Biochemist: Which surface does this nanobody cover on its target, large ribosomal subunit protein uL23?

The target sequence is: MAPKAKKEAPAPPKAEAKAKALKAKKAVLKGVHSHKKKEDPRNKLDHYAIIKFPLTTESAVKKIEDNNTLVFIVDVKASKHQIKQAVKKLYDIDVAKVNTLIRPDREKKACVRLAPDYNALDVANKTGII

The starting nanobody is: EVQLVESGGGLVRAGGSLRLSCAASLRSSDLRIKSWGWFRQDPGKEREFVAAIFVSDGSTSYPDSVKGRFTISKDNARNAVYLQMNNLKPEDTAVYYCAVLALNTVLHRMLAYWGQGTQVTVSS

Structure prediction before any mutation:
Amino acid sequence: MAPKAKKEAPAPPKAEAKAKALKAKKAVLKGVHSHKKKEDPRNKLDHYAIIKFPLTTESAVKKIEDNNTLVFIVDVKASKHQIKQAVKKLYDIDVAKVNTLIRPDREKKACVRLAPDYNALDVANKTGII
Amino acid sequence: EVQLVESGGGLVRAGGSLRLSCAASLRSSDLRIKSWGWFRQDPGKEREFVAAIFVSDGSTSYPDSVKGRFTISKDNARNAVYLQMNNLKPEDTAVYYCAVLALNTVLHRMLAYWGQGTQVTVSS
């Protein structure tokens, strides 16, 4: 049976998001969050258009499990930086690296490896990807 | 929350056609559908991507295995998506699942929702 979509039960991760390590680090490192990182309100709307659909093929699931990586179909015009920012905002995670592949028919895939303190399988379950 | 109901599956001979439909019910004005997708799964196998359509610009995506034979389309007024499957092959036999990628505009988070599936069987 294909995975049943989990609705937006992510509200509960508030305890994690408020978890001491991450929250305390942000408070101490207030300057780490660089200014000028797409802080234009239009950038939030652009983020909504960048991620087209998460992939849950066999190979994509292996990347989630083995490589801490989510795979998306993305806008062909999206840069790696835009993809990184969109995923950070829309999936509430930090991203370590984005790799992209453009197919000859102008389809773009993005492999998004999460930062070590985030677990791709947990995120996928929470957001309904799996 | 989004509820998805698929229909249109059935038994068809190789070379035949089927049209799948999926209707979405959104329970909250906070949710906005950004993309529709179709996936399929053979018994005992992993889920396979079949087609996607993006609401904002209508662009579509297909894997090579179905490109040219399958067409995804949407009806925004009815909150529905369709999959026209032509020239069906026994290898297309699977349970087909409708999916949406929805934006929660209050939380600014993307969430995926899935239907329960409809069986498509293609006989030789």

Structural biologist: It covers an extended stretch of loop and strand, with neighbouring helices and the C-terminal tail. Numbering is sequential along each chain, without an antibody scheme. All structures here are computed, as is every verdict on whether binding strengthens, weakens or holds.

Biochemist: What does Ser35Leu do in CDR1?

Structural biologist: Predicted affinity decreases sharply. The serine hydrogen-bonds to the backbone of target Lys52 and rests against target Phe53; with leucine, no reliable binding arrangement emerges. Losing the hydroxyl and adding bulk probably both hurt.

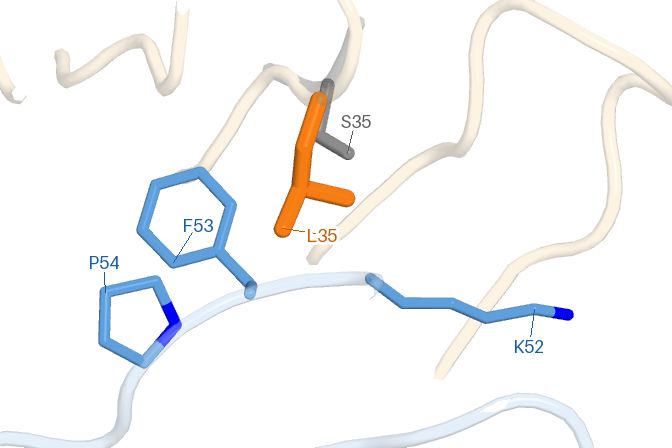
Ser35Leu is overlaid on the earlier pose near target Lys52, Phe53 and Pro54, with the old side chain gray, the new one orange and target residues blue. These views use one predicted model apiece and draw its polar contacts as dashes; the discussion ignores those that don't recur across predictions.

Biochemist: And Val100Thr, in CDR3?

Structural biologist: It ranks about level with the start, which remains the running best. Either side chain only grazes target Phe53, so a similarly shaped polar residue seems tolerable, although binder Arg47 loses its hydrogen bond to target Thr56.

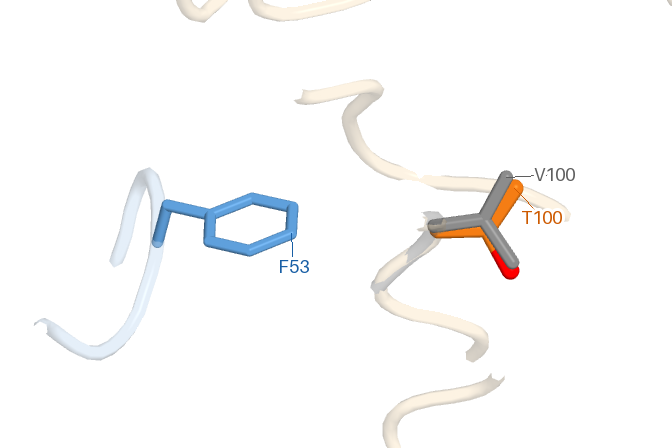
Val100Thr is shown beside target Phe53.

Biochemist: How does Asn104Tyr fare in the same loop?

Structural biologist: This candidate ranks lower. Neither residue keeps a stable contact with the target, so the contacts leave the decline unexplained.

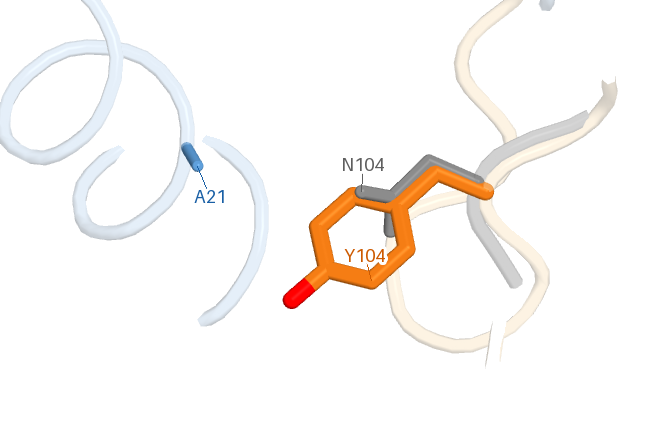
Asn104Tyr is shown near target Ala21, with the old binder overlaid on the new pose.

Biochemist: What about its neighbour, Leu103Ser?

Structural biologist: Predicted affinity decreases steeply. Leucine lies against target Tyr48, whereas the serine version has no dependable pose. A small polar group is presumably a poor substitute beside that aromatic ring.

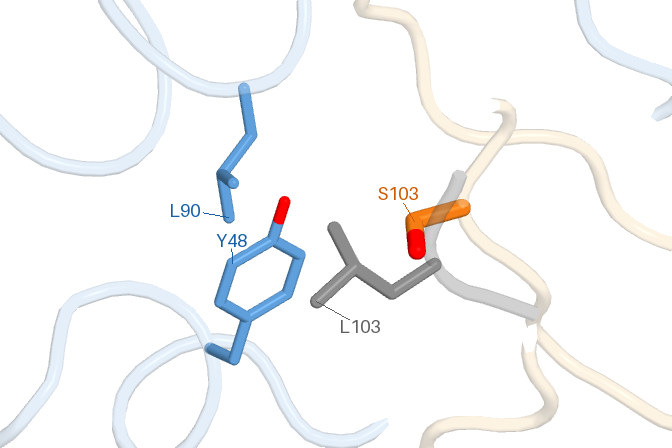
Leu103Ser is shown with target Tyr48 and Leu90.

Biochemist: What happens with Ala112Val, late in CDR3?

Structural biologist: Predicted affinity increases, making this the running best. Alanine touches target Gly128 and forms a backbone hydrogen bond with target Thr127. Valine keeps both and, as the pose shifts, also reaches target Pro54 and Ile129. The larger side chain probably fills space that alanine leaves open.

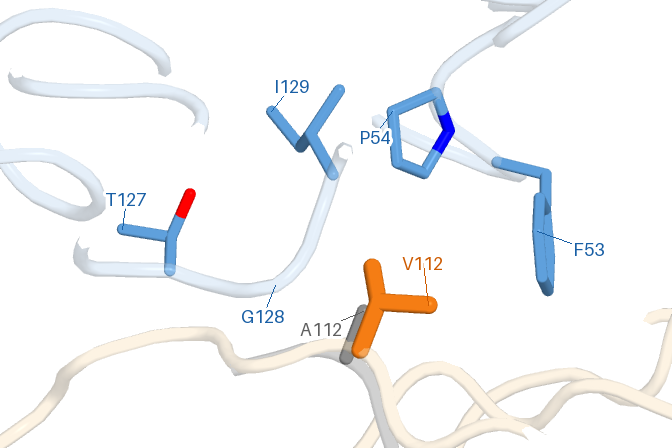
Ala112Val is shown among target Phe53, Pro54, Thr127, Gly128 and Ile129.

Biochemist: With that carried forward, what does Lys34Asn do in CDR1?

Structural biologist: It ranks higher and joins the running best. Lysine merely brushes target Tyr48, while asparagine's short amide hydrogen-bonds to the backbone of target Ile51, plausibly anchoring the loop. The pose moves, bringing binder Met110 against target Ile51 and binder Val112 against target Phe53, though binder Ser61 loses its hydrogen bond to target Glu107.

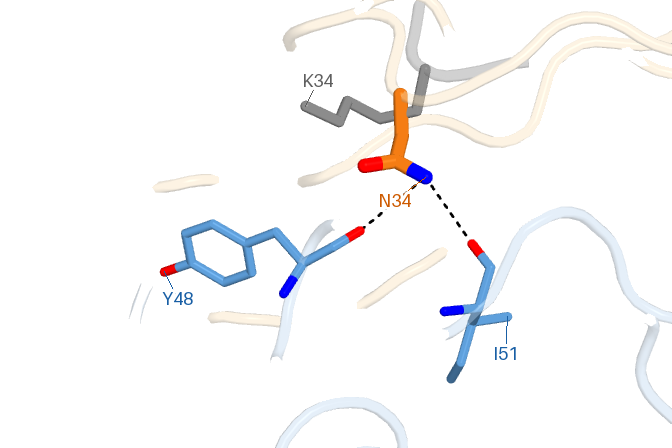
Lys34Asn is shown with target Tyr48 and Ile51.

Biochemist: How about Met110Val in CDR3?

Structural biologist: Predicted affinity holds steady, so methionine stays. In a shifted pose, the shorter valine no longer reaches target Ile51, but it keeps the backbone hydrogen bond to target Leu90 and the packing against that residue and target Tyr91. Methionine's extra reach appears dispensable.

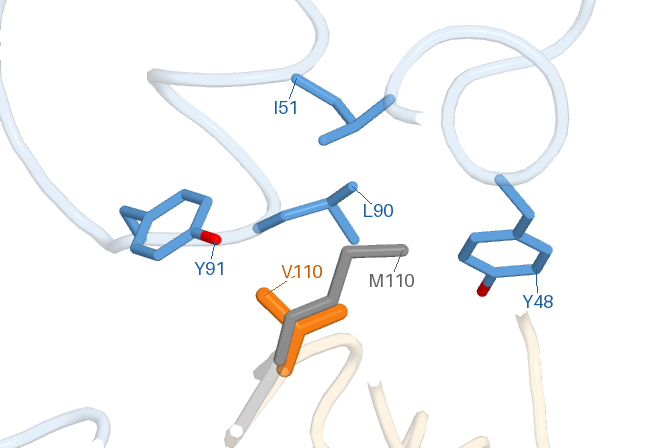
Met110Val is shown with target Tyr48, Ile51, Leu90 and Tyr91.

Biochemist: And Val112Asn?

Structural biologist: The ranking hardly moves, and valine is retained. Asparagine drops the contact with target Phe53 but preserves those with target Pro54, Gly128 and Ile129, along with the backbone bond to Thr127. Since both residues outdo alanine, size may matter more here than hydrophobicity.

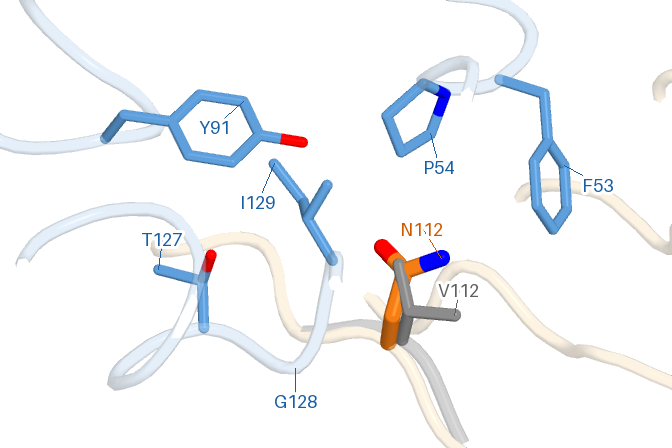
Val112Asn is shown among target Phe53, Pro54, Tyr91, Thr127, Gly128 and Ile129.

Biochemist: What comes of Ser35Trp in CDR1?

Structural biologist: It ranks far below the running best. Serine's hydrogen bond to the backbone of target Lys52 gives way to a complex with no trustworthy pose. Together with the leucine result, this suggests a tight site suited to a small hydrogen-bonding group.

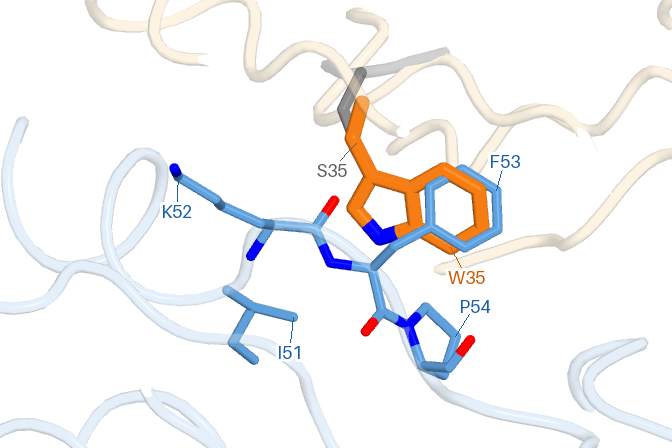
Ser35Trp is overlaid on the earlier pose near target Ile51, Lys52, Phe53 and Pro54.

Biochemist: What does Arg109Asn do in CDR3?

Structural biologist: Predicted affinity is essentially unchanged, and the swap is not kept. Arginine forms a salt bridge with target Asp92, whereas asparagine just skims target Leu90. Binder Met110 also loses its backbone bond to target Leu90 and its contact with target Tyr91. This edge of the interface seems more forgiving than its contacts suggest.

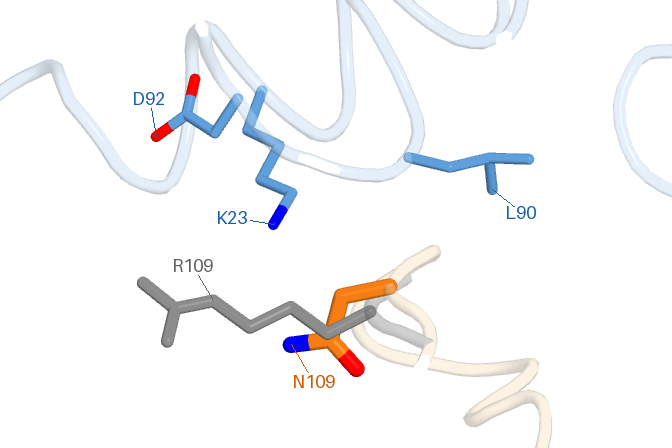
Arg109Asn is shown with target Lys23, Leu90 and Asp92.

Biochemist: And Arg109Trp?

Structural biologist: Here predicted affinity decreases. The bridge to target Asp92 disappears, the pose changes, and tryptophan meets target Pro12 instead. Asparagine gives up that bridge without penalty, so the bulky ring and the rearrangement are likelier causes.

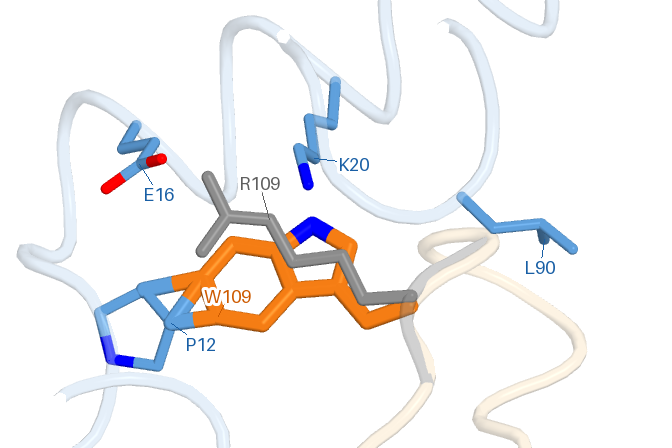
Arg109Trp is shown near target Pro12, Glu16, Lys20 and Leu90, with the old binder overlaid on the new pose.

Biochemist: How does Leu101Phe fare, earlier in CDR3?

Structural biologist: It ranks much lower. Leucine nestles against target Phe53 and Pro54, and phenylalanine extends this to target Ile51 and Lys52. Further along the loop, binder Arg109 and Met110 pick up contacts with target Thr127 and Tyr48, respectively. However, binder His108 lets go of target Tyr48 and Lys89, and the Asp92 salt bridge breaks. The ring may fit only by disturbing the rest of CDR3.

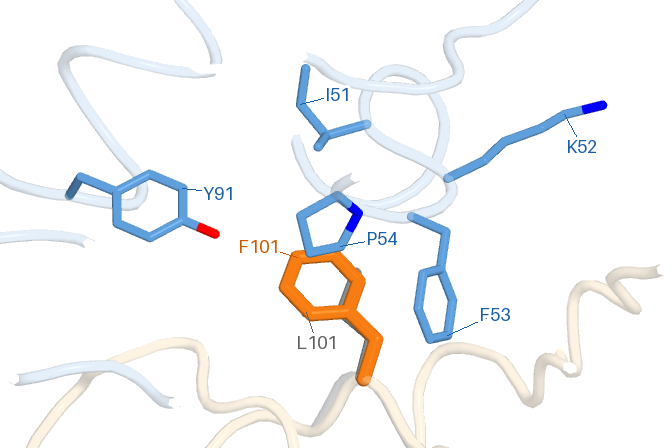
Leu101Phe is shown among target Ile51, Lys52, Phe53, Pro54 and Tyr91.

Biochemist: What about Leu103Gly?

Structural biologist: Predicted affinity decreases. Glycine offers nothing to replace leucine's contact with target Tyr48, and binder Met110 moves from target Ile51 toward that tyrosine. As with serine, the hydrophobic cover seems to be missed, though the contacts don't show why glycine costs less.

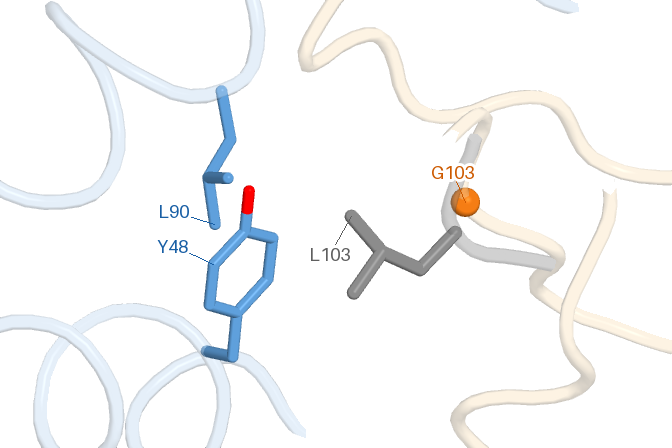
Leu103Gly is shown with target Tyr48 and Leu90.

Biochemist: What does Ser61Asn change in CDR2?

Structural biologist: It ranks alongside the running best without replacing it. Both residues hydrogen-bond to target Lys52 and touch target Ile73 and Glu107, so either small polar group appears to serve.

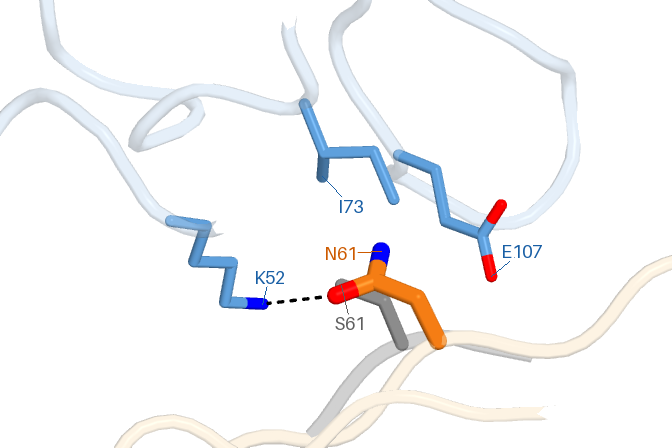
Ser61Asn is shown with target Lys52, Ile73 and Glu107.

Biochemist: And Val100Lys in CDR3?

Structural biologist: There is a large decrease in predicted affinity. Lysine, like valine, has only glancing contact with target Phe53. Binder Ala52 gains a contact with target Lys52, but binder His108 separates from target Tyr48 and Lys89, and binder Met110 from target Ile51. Given that threonine is tolerated, a long, charged side chain may upset the loop's shape.

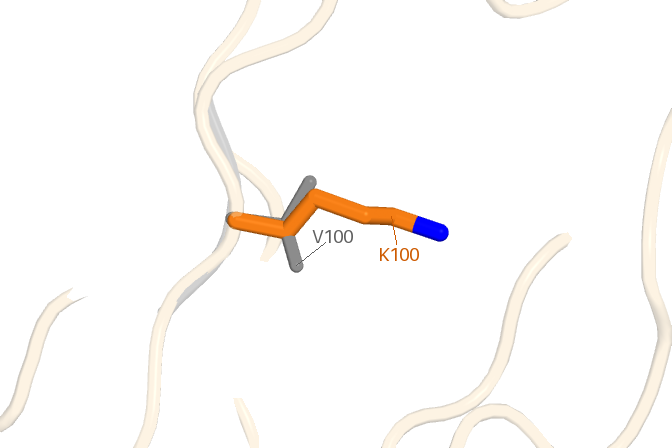
Val100Lys is shown with the old binder overlaid on the new pose and no target residue near enough to draw.

Biochemist: How about Leu101Ile?

Structural biologist: This candidate ranks far lower. Isoleucine still meets target Phe53 and Pro54, yet binder Asn34 and Ser59 lose their hydrogen bonds to target Ile51 and Lys52, respectively, and binder Asp64 loses its salt bridge to target Arg103. Considering phenylalanine too, leucine's particular shape seems to help seat the whole nanobody.

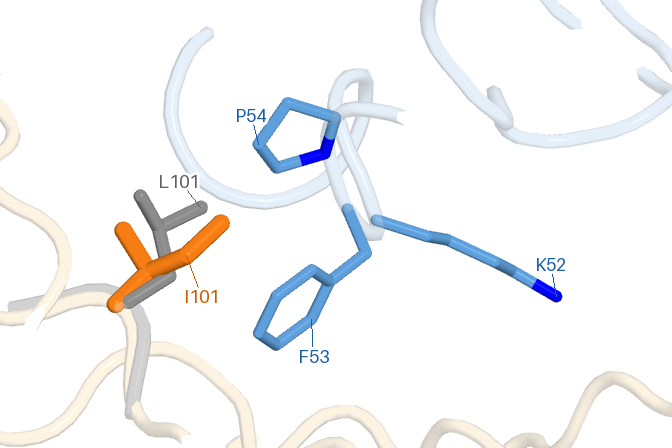
Leu101Ile is shown near target Lys52, Phe53 and Pro54, with the old binder overlaid on the new pose.

Biochemist: What happens with Thr60Pro in CDR2?

Structural biologist: Predicted affinity increases, and this becomes the running best. Both residues make only marginal contact with target Lys52, but binder Phe54 now also touches target Ile50. Proline restricts the backbone and may hold CDR2 in a favorable shape, though that is an inference.

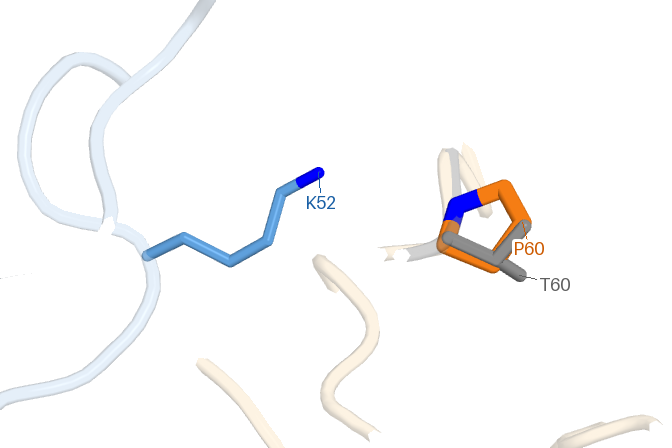
Thr60Pro is shown beside target Lys52.

Biochemist: And Phe54Arg, in that same loop?

Structural biologist: The ranking is about even, so phenylalanine stays. Its ring spreads over target Ala49, Ile50, Ile51, Lys52 and Asp75. Arginine still leans on Lys52, hydrogen-bonds to the Ala49 backbone and forms a salt bridge with Asp75. Meanwhile, binder Ala52 reaches target Phe53, and binder Asn34 loses a hydrogen bond to the backbone of target Tyr48. The polar gains seem to offset the losses.

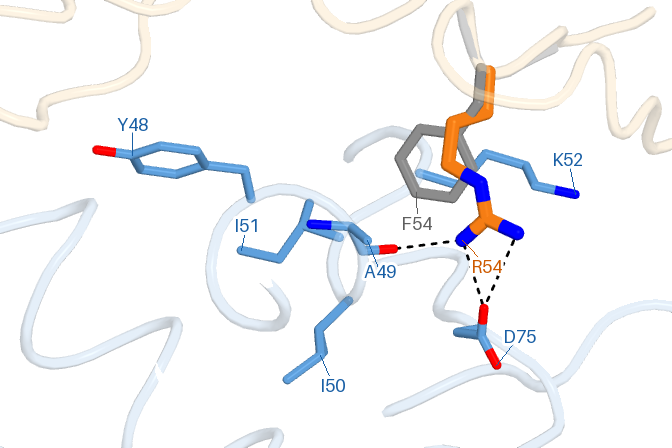
Phe54Arg is shown among target Tyr48, Ala49, Ile50, Ile51, Lys52 and Asp75.

Biochemist: Which design comes out best overall?

Structural biologist: The one carrying Lys34Asn+Thr60Pro+Ala112Val. It ranks far higher than the start, with a confidently predicted interface.

Its sequence is: EVQLVESGGGLVRAGGSLRLSCAASLRSSDLRINSWGWFRQDPGKEREFVAAIFVSDGSPSYPDSVKGRFTISKDNARNAVYLQMNNLKPEDTAVYYCAVLALNTVLHRMLVYWGQGTQVTVSS

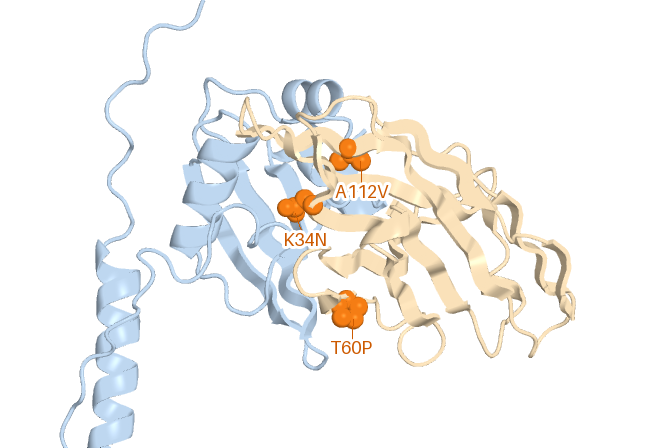
The whole final complex shows the target in pale blue and the binder in pale orange, with side chains that differ from the start as orange spheres.

Biochemist: So what does this target want from a binder?

Structural biologist: The predictions favor a close fit along target Tyr48 to Pro54. Its exposed backbone suits small hydrogen-bonding side chains, binder Asn34 and Ser35. Its rings suit leucines, with binder Leu101 against target Phe53 and Pro54, and binder Leu103 against target Tyr48. At the target's tail, binder position 112 does better with a medium-sized residue, valine or asparagine. In CDR2, proline is favored at 60.

There is latitude at binder positions 54 (phenylalanine or arginine), 61 (serine or asparagine), 100 (valine or threonine), 109 (arginine or asparagine) and 110 (methionine or valine). The predictions argue against bulk at binder position 35, reshaping Leu101, shrinking Leu103, lysine at 100, tyrosine at 104 and tryptophan at 109. Extra contacts at one position are favored only when the surrounding interface holds together.